Engineer: What surface does this antibody Fv cover on its target, sigma-70 region 2 from Sinomicrobium?

Target: MYNPMQRHILNRKLYQLFKAEQLEGFHDALKLLAQKIDWYVTAHSTDEEETTRIIQEIFIRLWMNRQHLEYDTFENTIHAVTYKVTLQFFENPEDALR

Starting Fv: VH: EVQLVQSGGDLVQPGGSLRLSCAVSGFTVSGSHMTWVRQAPGRGLEWVSLIGNGGYKAYADSVKGRFTISRDNSKNTLYLQMNSLRVEDTAVYYCARMDLDDDDDELNDYWGQGTLVTVSS VL: DIQMTQSPSALSASVGDRVTITCQASQDIIFILNWYQQKPGKAPKLLIYDSSKLATGVPSRFSGGGSGTDFTFTISSLQPEDIATYYCHQYWFSPWTFGQGTKVELK

Folding the sequences together gives this model.
């Protein structure tokens, strides 16, 4: 689990990567997001292919709407999208892949 | 103008105690991530301790249980309480602000000038 | 603990030379690595943060790069005032750790 300083660093750096216009940050942003939400997604599935697909879908939704992200709500937005996508995947797994 | 003015360095015997101070002007200690870094004579840099802006504290394994980082927000001052001192704690001690936010691509750090702690019989 | 290994430990170069220093982390630290310059008798000074970004007021001849475990620091054209010891520093995993340093000297 992340200590408070790691959590702060992760949230700040991830937000900065999402708000940057450079595509070079795409892979780092996915990597940091995965590190932040892996604990929740893997609590619902032990299949690595399945968890990878869920994390990727969460990332895509956040990335496509990154212009609307604001730092003071950023972490809550990540948690809300993580929760919503994870539930949708297990209720309708094939629909969550879209 | 930003200044970190260090004091409290001394010659002490093994087993002794010492309190280092880092008085800050130009920014608020309570709103900052503050660190102690030490350097033994002729050696490299070693991170010692951190206090985060939210009050989280961390220590290097070599000083855990012996050193305590703290701050006094009313005096805008960072402290390092060093107990049970050992010869290997002999070093120049620096206080520093670690800036983690690069708002408008402006990021810099600030360091004190160091204070020497010598632990010798 | 994360070990940070710099190469080389020391180097000699002439004014105008390109100087490259490497830093290897024992574990993946993403890009959460800084480079510091230290001149004798002085406190360290931040040059590069988060692998590749220049700190405020740092000359553009300094650059950095890398991600994961392998990082580089480059001085494109060495100047006399760049004679110093250079340190990499990871701040992702506690305890935070420095490389052992690279001393840069005039030839």
């Amino acid at each position: 689990m992340y200590n408070p300083m790691q959590r702060h660093i992760l949230n700040r750096k991830l937000y900065q990567l999402f708000k940057a216009e450079q595509l070079e940050g795409f892979h780092d942003a996915l990597k940091l997001l995965a590190q932040k939400i892996d604990w929740y997604v893997t609590a619902h599935s032990t299949d690595e292919e399945e968890t990878t697909r869920i994390i990727q879908e969460i990332f895509i939704r956040l990335w496509m709407n990154r212009q609307h992200l604001e730092y003071d709500t950023f972490e809550n937005t990540i948690h809300a999208v993580t929760y919503k996508v994870t539930l949708q995947f297990f209720e309708n797994p094939e629909d969550a892949l879209r | 103008e930003v200044q970190l003015v260090q004091s409290g360095g001394d010659l002490v015997q093994p087993g002794g105690s010492l309190r280092l101070s880092c008085a800050v002007s130009g920014f608020t200690v309570s709103g900052s991530h503050m660190t102690w870094v030490r350097q033994a004579p002729g050696r490299g840099l070693e991170w010692v301790s951190l206090i985060g802006n939210g009050g989280y504290k961390a220590y290097a394994d070599s000083v855990k249980g012996r050193f305590t980082i703290s701050r006094d927000n009313s005096k805008n001052t960072l402290y390092l309480q060093m107990n049970s001192l050992r010869v290997e704690d002999t070093a120049v001690y620096y206080c520093a602000r670690m800036d983690l936010d690069d708002d408008d691509d402006e990021l810099n750090d600030y360091w004190g000038q160091g204070t020497l702690v010598t632990v010798s019989s | 603990d994360i070990q940070m290994t710099q190469s080389p430990s020391a180097l000699s170069a002439s004014v105008g030379d390109r100087v490259t220093i490497t830093c290897q982390a024992s574990q993946d630290i993403i890009f959460i690595l800084n480079w510091y310059q230290q001149k004798p008798g002085k406190a360290p000074k931040l040059l590069i943060y988060d692998s590749s970004k220049l700190a405020t007021g740092v000359p553009s001849r300094f650059s950095g790069g890398g991600s994961g475990t392998d990082f580089t620091f480059t001085i494109s054209s060495l100047q006399p005032e760049d004679i110093a010891t250079y340190y990499c520093h990871q701040y992702w995993f506690s305890p935070w750790t420095f490389g052992q340093g690279t001393k840069v000297e005039l030839k």

Analyst: A mostly helical patch, where hydrophobic Met5, Ile9, Leu10 and Leu32 lie among positively charged Arg12, Lys13 and Lys31. All structures and binding outcomes here are computed, not measured. Binder residues carry HC or LC for heavy or light chain, and unprefixed residues are the target's. Numbering is sequential along each chain. Each candidate is compared with the template, the best design so far.

Engineer: Would LC D50Q outcompete the template?

Analyst: No, it is predicted to lose badly. LC Asp50 in CDR-L2 forms a salt bridge with Lys13, which neutral glutamine cannot do, so the charge probably matters. The candidate has no reliable pose, leaving its new contacts unknown.

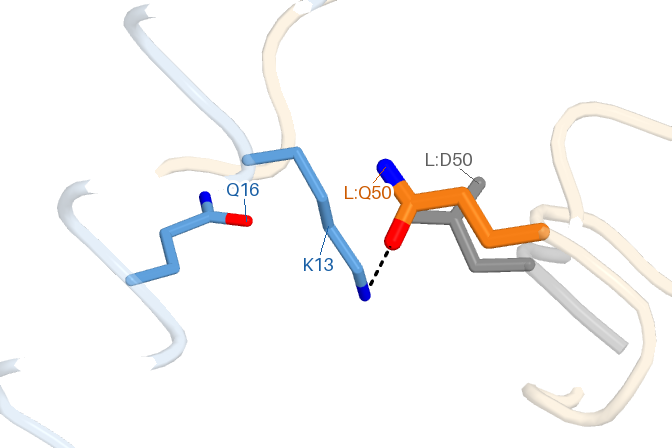
LC D50Q near Lys13 and Gln16, with the old side chain gray, the new one orange and target residues blue. Here and below, any dashes link polar atoms that lie close in one sampled model; the discussion ignores those that don't recur across predictions.

Engineer: Is HC L100Q/LC F31H/LC W92S neutral for binding?

Analyst: No, it is modelled as very detrimental. HC Leu100 rests against Ile9, LC Phe31 against Leu17 and Leu32, and LC Trp92 against Ile9 and Leu10. Polar replacements probably strip away hydrophobic cover, though their effects can't be separated.

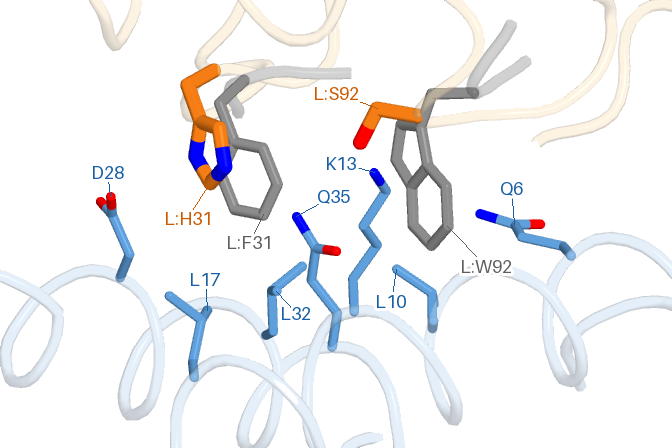
LC W92S and LC F31H with Gln6, Leu10, Leu17 and Leu32.

Engineer: Does HC L100D/LC I32L improve, impair or maintain binding?

Analyst: It likely impairs predicted binding. Both original residues, in CDR-H3 and CDR-L1, touch Ile9. A carboxylate may suit that nonpolar neighbor poorly, and leucine branches differently from isoleucine.

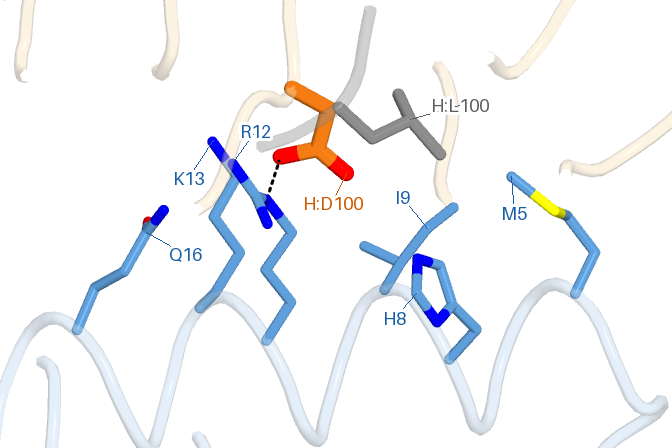
HC L100D with His8, Ile9, Arg12 and Lys13.

Engineer: Would HC D101R/LC Y91F/LC S94N beat the template?

Analyst: No, it is expected to lose. Arginine puts a like charge where HC Asp101 pairs with Arg12, and phenylalanine lacks the hydroxyl of LC Tyr91, a hydrogen-bond partner of Lys13. Either could hurt. LC Ser94 only grazes Asn3.

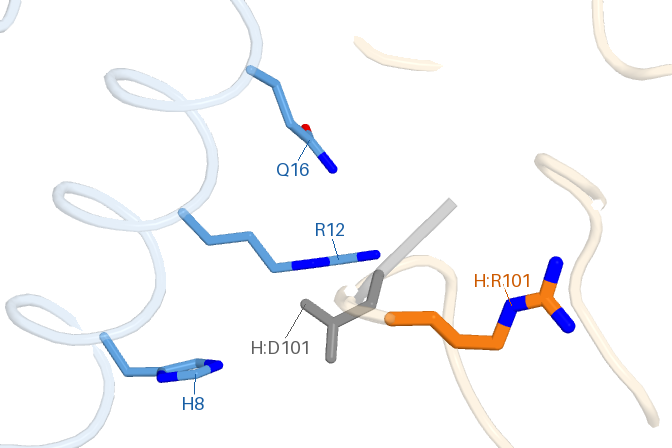
HC D101R with His8, Arg12 and Gln16.

Engineer: Is HC Y56T/LC W92I neutral?

Analyst: No, the predicted loss is large. HC Tyr56 in CDR-H2 covers Asn3, Pro4 and Met5, while LC Trp92 in CDR-L3 spans Tyr2, Gln6, Ile9 and Leu10. Smaller branched side chains probably can't replace those broad rings.

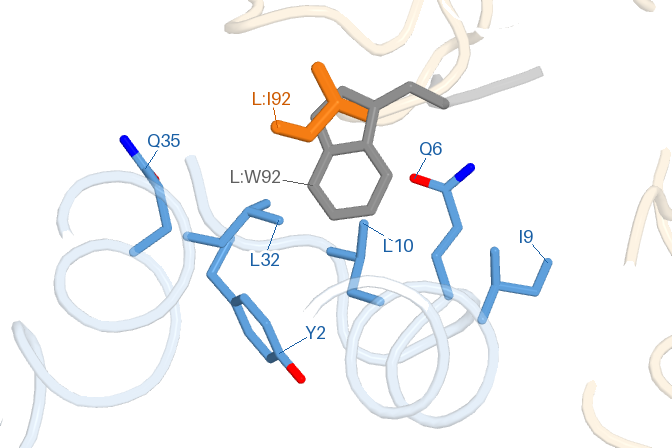
LC W92I with Tyr2, Gln6, Ile9 and Leu10.

Engineer: Estimate the effect of HC G52I/LC D50E/LC F93L.

Analyst: Severe impairment is predicted. Glutamate keeps the charge facing Lys13 but may overreach, and isoleucine adds bulk where HC Gly52 skims Met5. LC Phe93 only brushes Gln6. Without a dependable pose, the cause stays open.

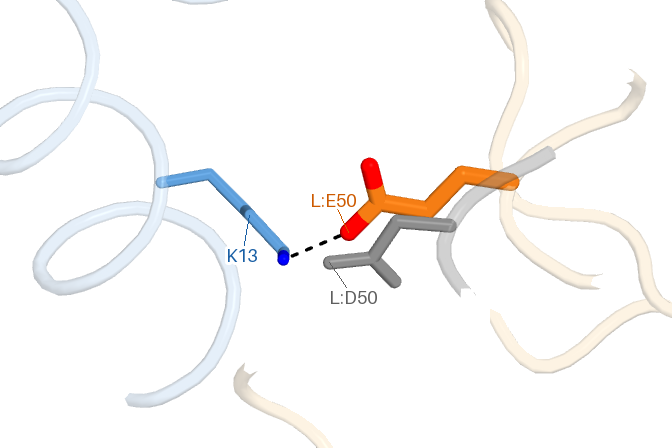
LC D50E with Lys13.

Engineer: Would HC D103W/LC D50K/LC W92T outcompete the template?

Analyst: No, it is computed to fall far behind. The acids paired with Arg12 and Lys13 both go, along with the ring covering Ile9 and Leu10. The new lysine may also repel Lys13.

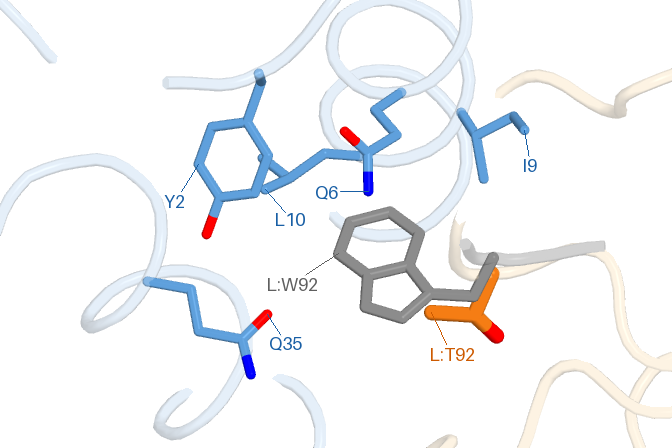
LC W92T laid onto the template's pose, with Gln6, Ile9 and Leu10.

Engineer: Is LC Y91L/S94H neutral?

Analyst: No, it is expected to be strongly detrimental. LC Tyr91 both lies against Ile9 and hydrogen-bonds to Lys13, and a leucine side chain could do only the first. Histidine's added bulk near Asn3 may contribute.

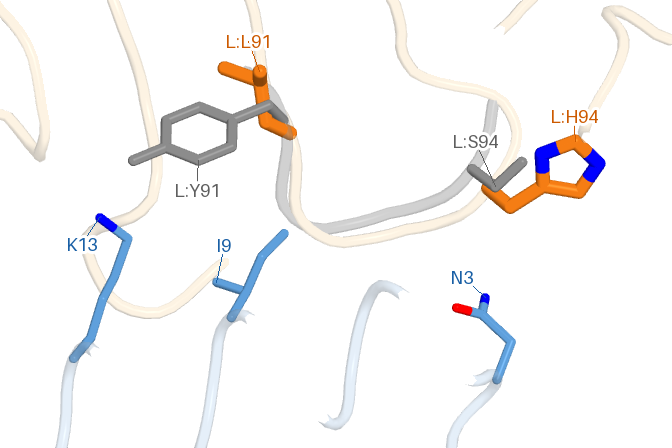
LC Y91L/S94H with Asn3, Ile9 and Lys13.

Engineer: Does HC Y56L/LC F31Q improve, impair or maintain binding?

Analyst: It greatly impairs modelled binding. HC Tyr56 covers Asn3 through Met5, and LC Phe31 reaches Lys13, Leu17, Asp28 and Leu32. Losing both rings plausibly loosens two separate parts of the interface.

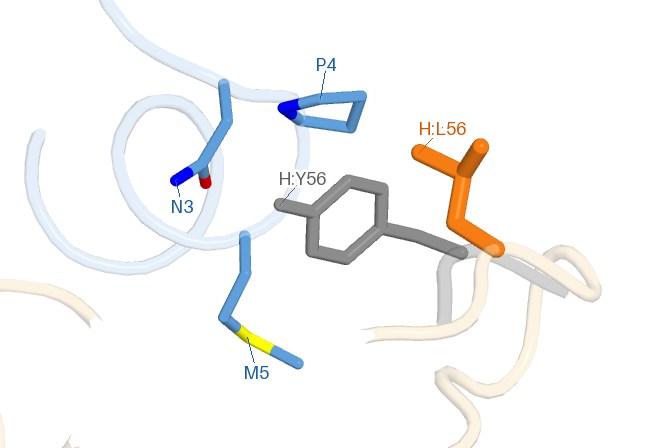
HC Y56L laid onto the template's pose, with Asn3, Pro4 and Met5.

Engineer: Would HC L100R outcompete the template?

Analyst: No, it is predicted to lose by a wide margin. HC Leu100 contacts Ile9, and its backbone hydrogen-bonds to Lys13. A long positive side chain is probably unwelcome so near Arg12 and Lys13.

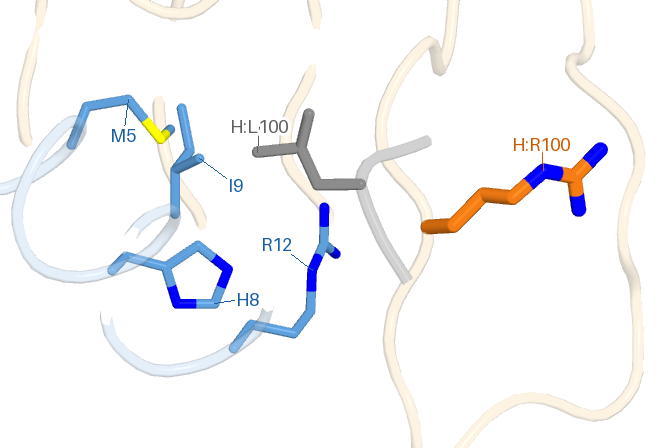
HC L100R with Met5, His8, Ile9 and Arg12.

Engineer: Is LC S94E a neutral change?

Analyst: No, it is predicted to be beneficial, and this candidate becomes the template. Serine at this CDR-L3 position grazes Asn3, while glutamate grazes Met5 too. Elsewhere, LC Ser67 gains a hydrogen bond to target Asp28, and HC Tyr56 loses one to Asn3. These contacts don't clearly explain the gain, though added negative charge may suit the basic patch.

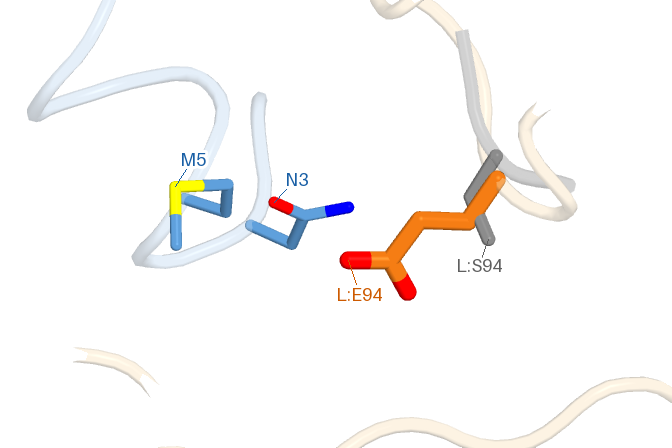
LC S94E with Asn3 and Met5.

Engineer: Estimate the effect of LC F31V/I32L/Y91H.

Analyst: Binding is expected to suffer greatly. LC Phe31 now sits against target Asp28 and Leu32, LC Ile32 and LC Tyr91 meet Ile9, and the tyrosine also bonds to Lys13. Reshaping all three probably spoils that fit.

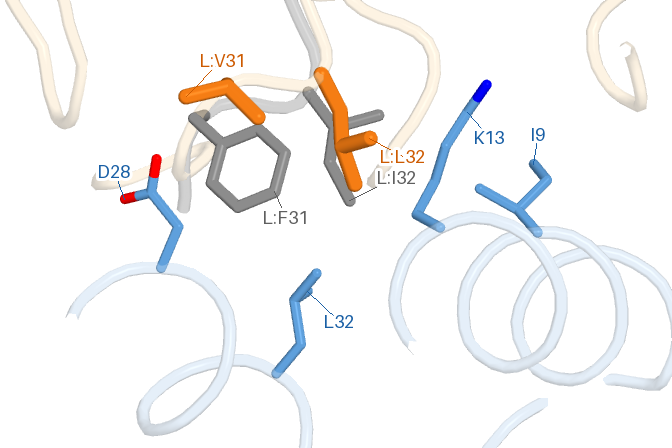
LC F31V/I32L with target Ile9, Lys13, Asp28 and Leu32.

Engineer: Would HC L100Y/D102N beat the template?

Analyst: Plausibly not; they are modelled as evenly matched, so the template stays. HC Leu100 makes only glancing contacts in this template, and tyrosine just brushes Lys13. Asparagine keeps the aspartate's hydrogen bond to Gln16 and adds a backbone one, suggesting that charge is dispensable at HC position 102.

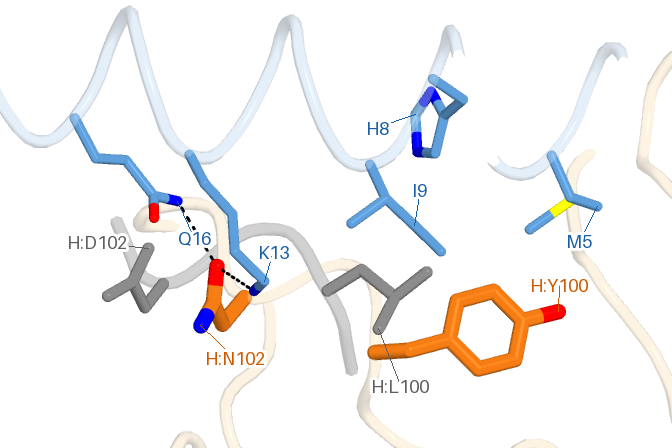
HC L100Y/D102N with Ile9, Lys13 and Gln16.

Engineer: Is HC G54D/D102P neutral?

Analyst: No, it is computed to be beneficial, and both changes enter the template. HC Gly54 in CDR-H2 has no steady contact, whereas aspartate lies against His8 and hydrogen-bonds to it, as HC His33 loses its own bond there. Proline gives up the Gln16 hydrogen bond but may stiffen CDR-H3. Packing around Lys13 shifts from LC Asp50 to LC Ile32 and LC Tyr91, and HC Asp103 loses its Arg12 salt bridge. Neither change can take sole credit.

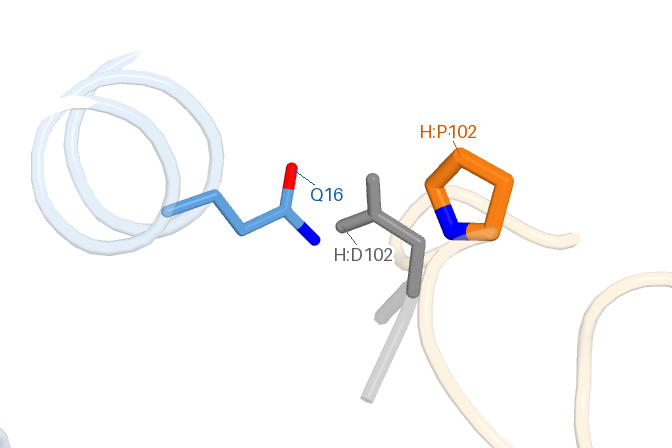
HC D102P with Gln16.

Engineer: Does HC H33Y/LC I30T/LC D50Y improve, impair or maintain binding?

Analyst: It is predicted to impair it sharply. LC Asp50's salt bridge to Lys13 is no longer possible. Tyrosine may also crowd the place HC His33 occupies against Met5 and His8, and threonine offers less nonpolar surface where LC Ile30 meets Lys31, Leu32 and Gln35.

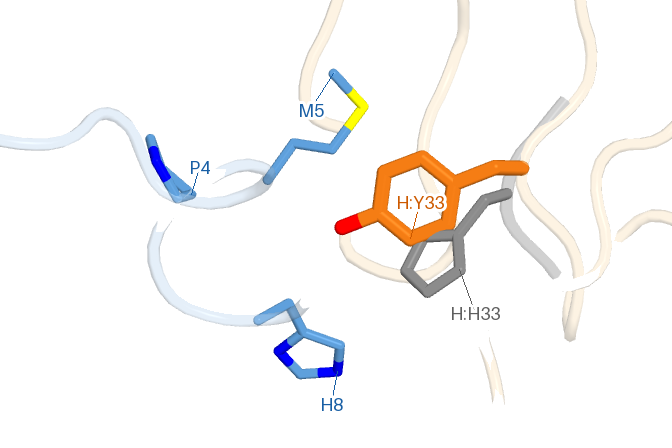
HC H33Y with Pro4, Met5 and His8.

Engineer: Would LC S51A outcompete the template?

Analyst: Probably not; the prediction is about even, and the template stays. Neither serine nor alanine at this CDR-L2 position makes lasting contact with the target.

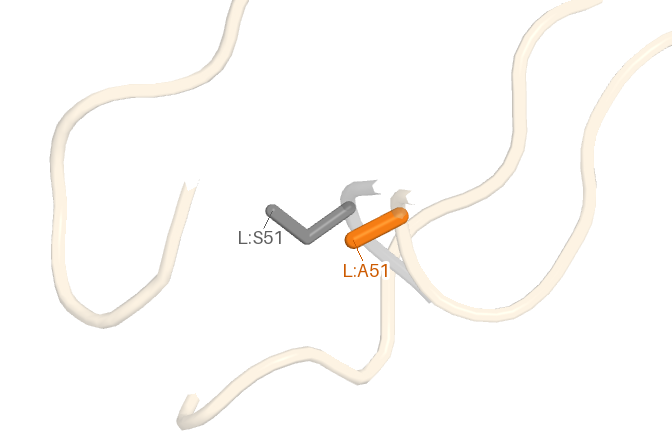
LC S51A, with no target residue close enough to draw.

Engineer: Is HC D54H/LC W92H neutral?

Analyst: No, it is modelled as detrimental. HC His54 loses the aspartate's hold on His8. LC His92 keeps the backbone bond to Gln6 and hydrogen-bonds to Gln35, but lacks tryptophan's packing against Ile9 and Leu10. LC Trp96 also loses its packing against Met5. New polar contacts apparently don't compensate.

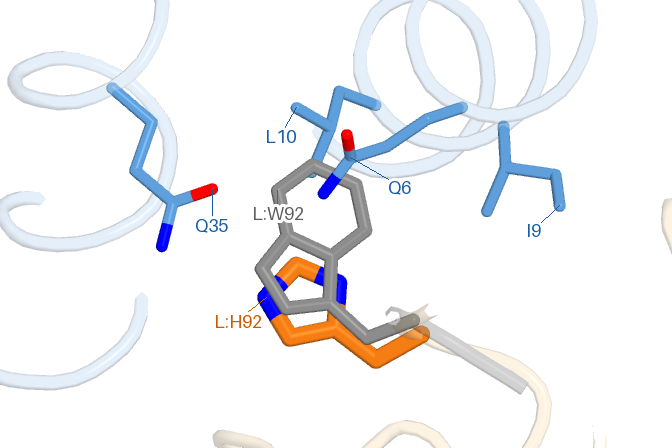
LC W92H with Gln6, Ile9, Leu10 and Gln35.

Engineer: Estimate the effect of HC M98I/HC D101G/LC I29V.

Analyst: It likely improves predicted binding, and all three changes are kept. HC position 98 and LC position 29 have no steady target contact before or after. HC Asp101 by now only skims Arg12 and Gln16, and glycine skims those and Lys13. Nearby, HC Asp103 regains its Arg12 salt bridge and HC Leu100 its backbone bond to Lys13. CDR-H3 may settle better, though no single change is isolated.

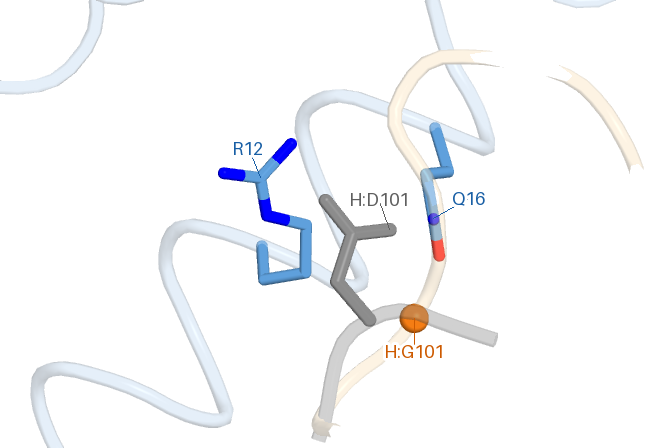
HC D101G with Arg12 and Gln16.

Engineer: Which design is best overall?

Analyst: The one carrying HC G54D/M98I/D101G/D102P and LC I29V/S94E. It is predicted to bind far better than the start, with a confidently modelled interface in which LC Glu94 hydrogen-bonds to Asn3 and the HC Pro102 backbone to Gln16.

Final Fv: VH: EVQLVQSGGDLVQPGGSLRLSCAVSGFTVSGSHMTWVRQAPGRGLEWVSLIGNDGYKAYADSVKGRFTISRDNSKNTLYLQMNSLRVEDTAVYYCARIDLGPDDDELNDYWGQGTLVTVSS VL: DIQMTQSPSALSASVGDRVTITCQASQDVIFILNWYQQKPGKAPKLLIYDSSKLATGVPSRFSGGGSGTDFTFTISSLQPEDIATYYCHQYWFEPWTFGQGTKVELK

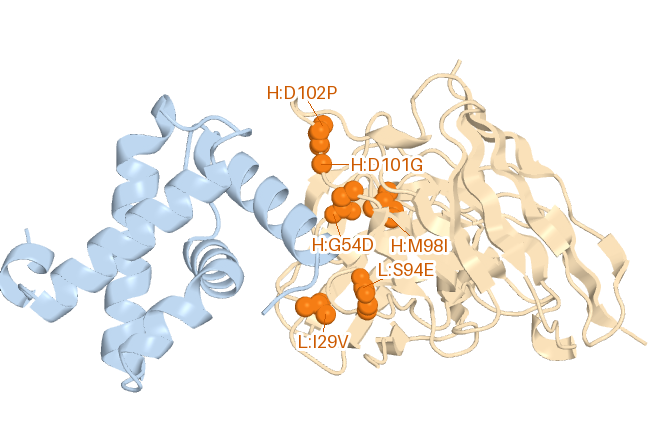
The whole final complex, target pale blue and binder pale orange, with side chains that differ from the start as orange spheres.

Engineer: What does this target want from a binder?

Analyst: The predictions favor hydrophobic cover bordered by acids. Aromatic LC Trp92 and LC Tyr91 join aliphatic LC Ile32 and HC Leu100 around Ile9. HC His33, HC Leu50, HC Tyr56 and LC Trp96 surround Met5, and LC Phe31 covers Leu32. Among the acids, LC Asp50 pairs with Lys13, HC Asp103 with Arg12, LC Asp28 with Lys31, HC Asp54 with His8 and LC Glu94 with Asn3.

Single changes most directly support keeping LC Asp50, adding LC Glu94 and avoiding arginine at HC position 100. Combined changes suggest leaving the contacting aromatics intact and keeping positive charge away from Arg12 and Lys13. Not every acid is needed, since the favored design has glycine and proline at HC positions 101 and 102, where loop shape may matter more than charge.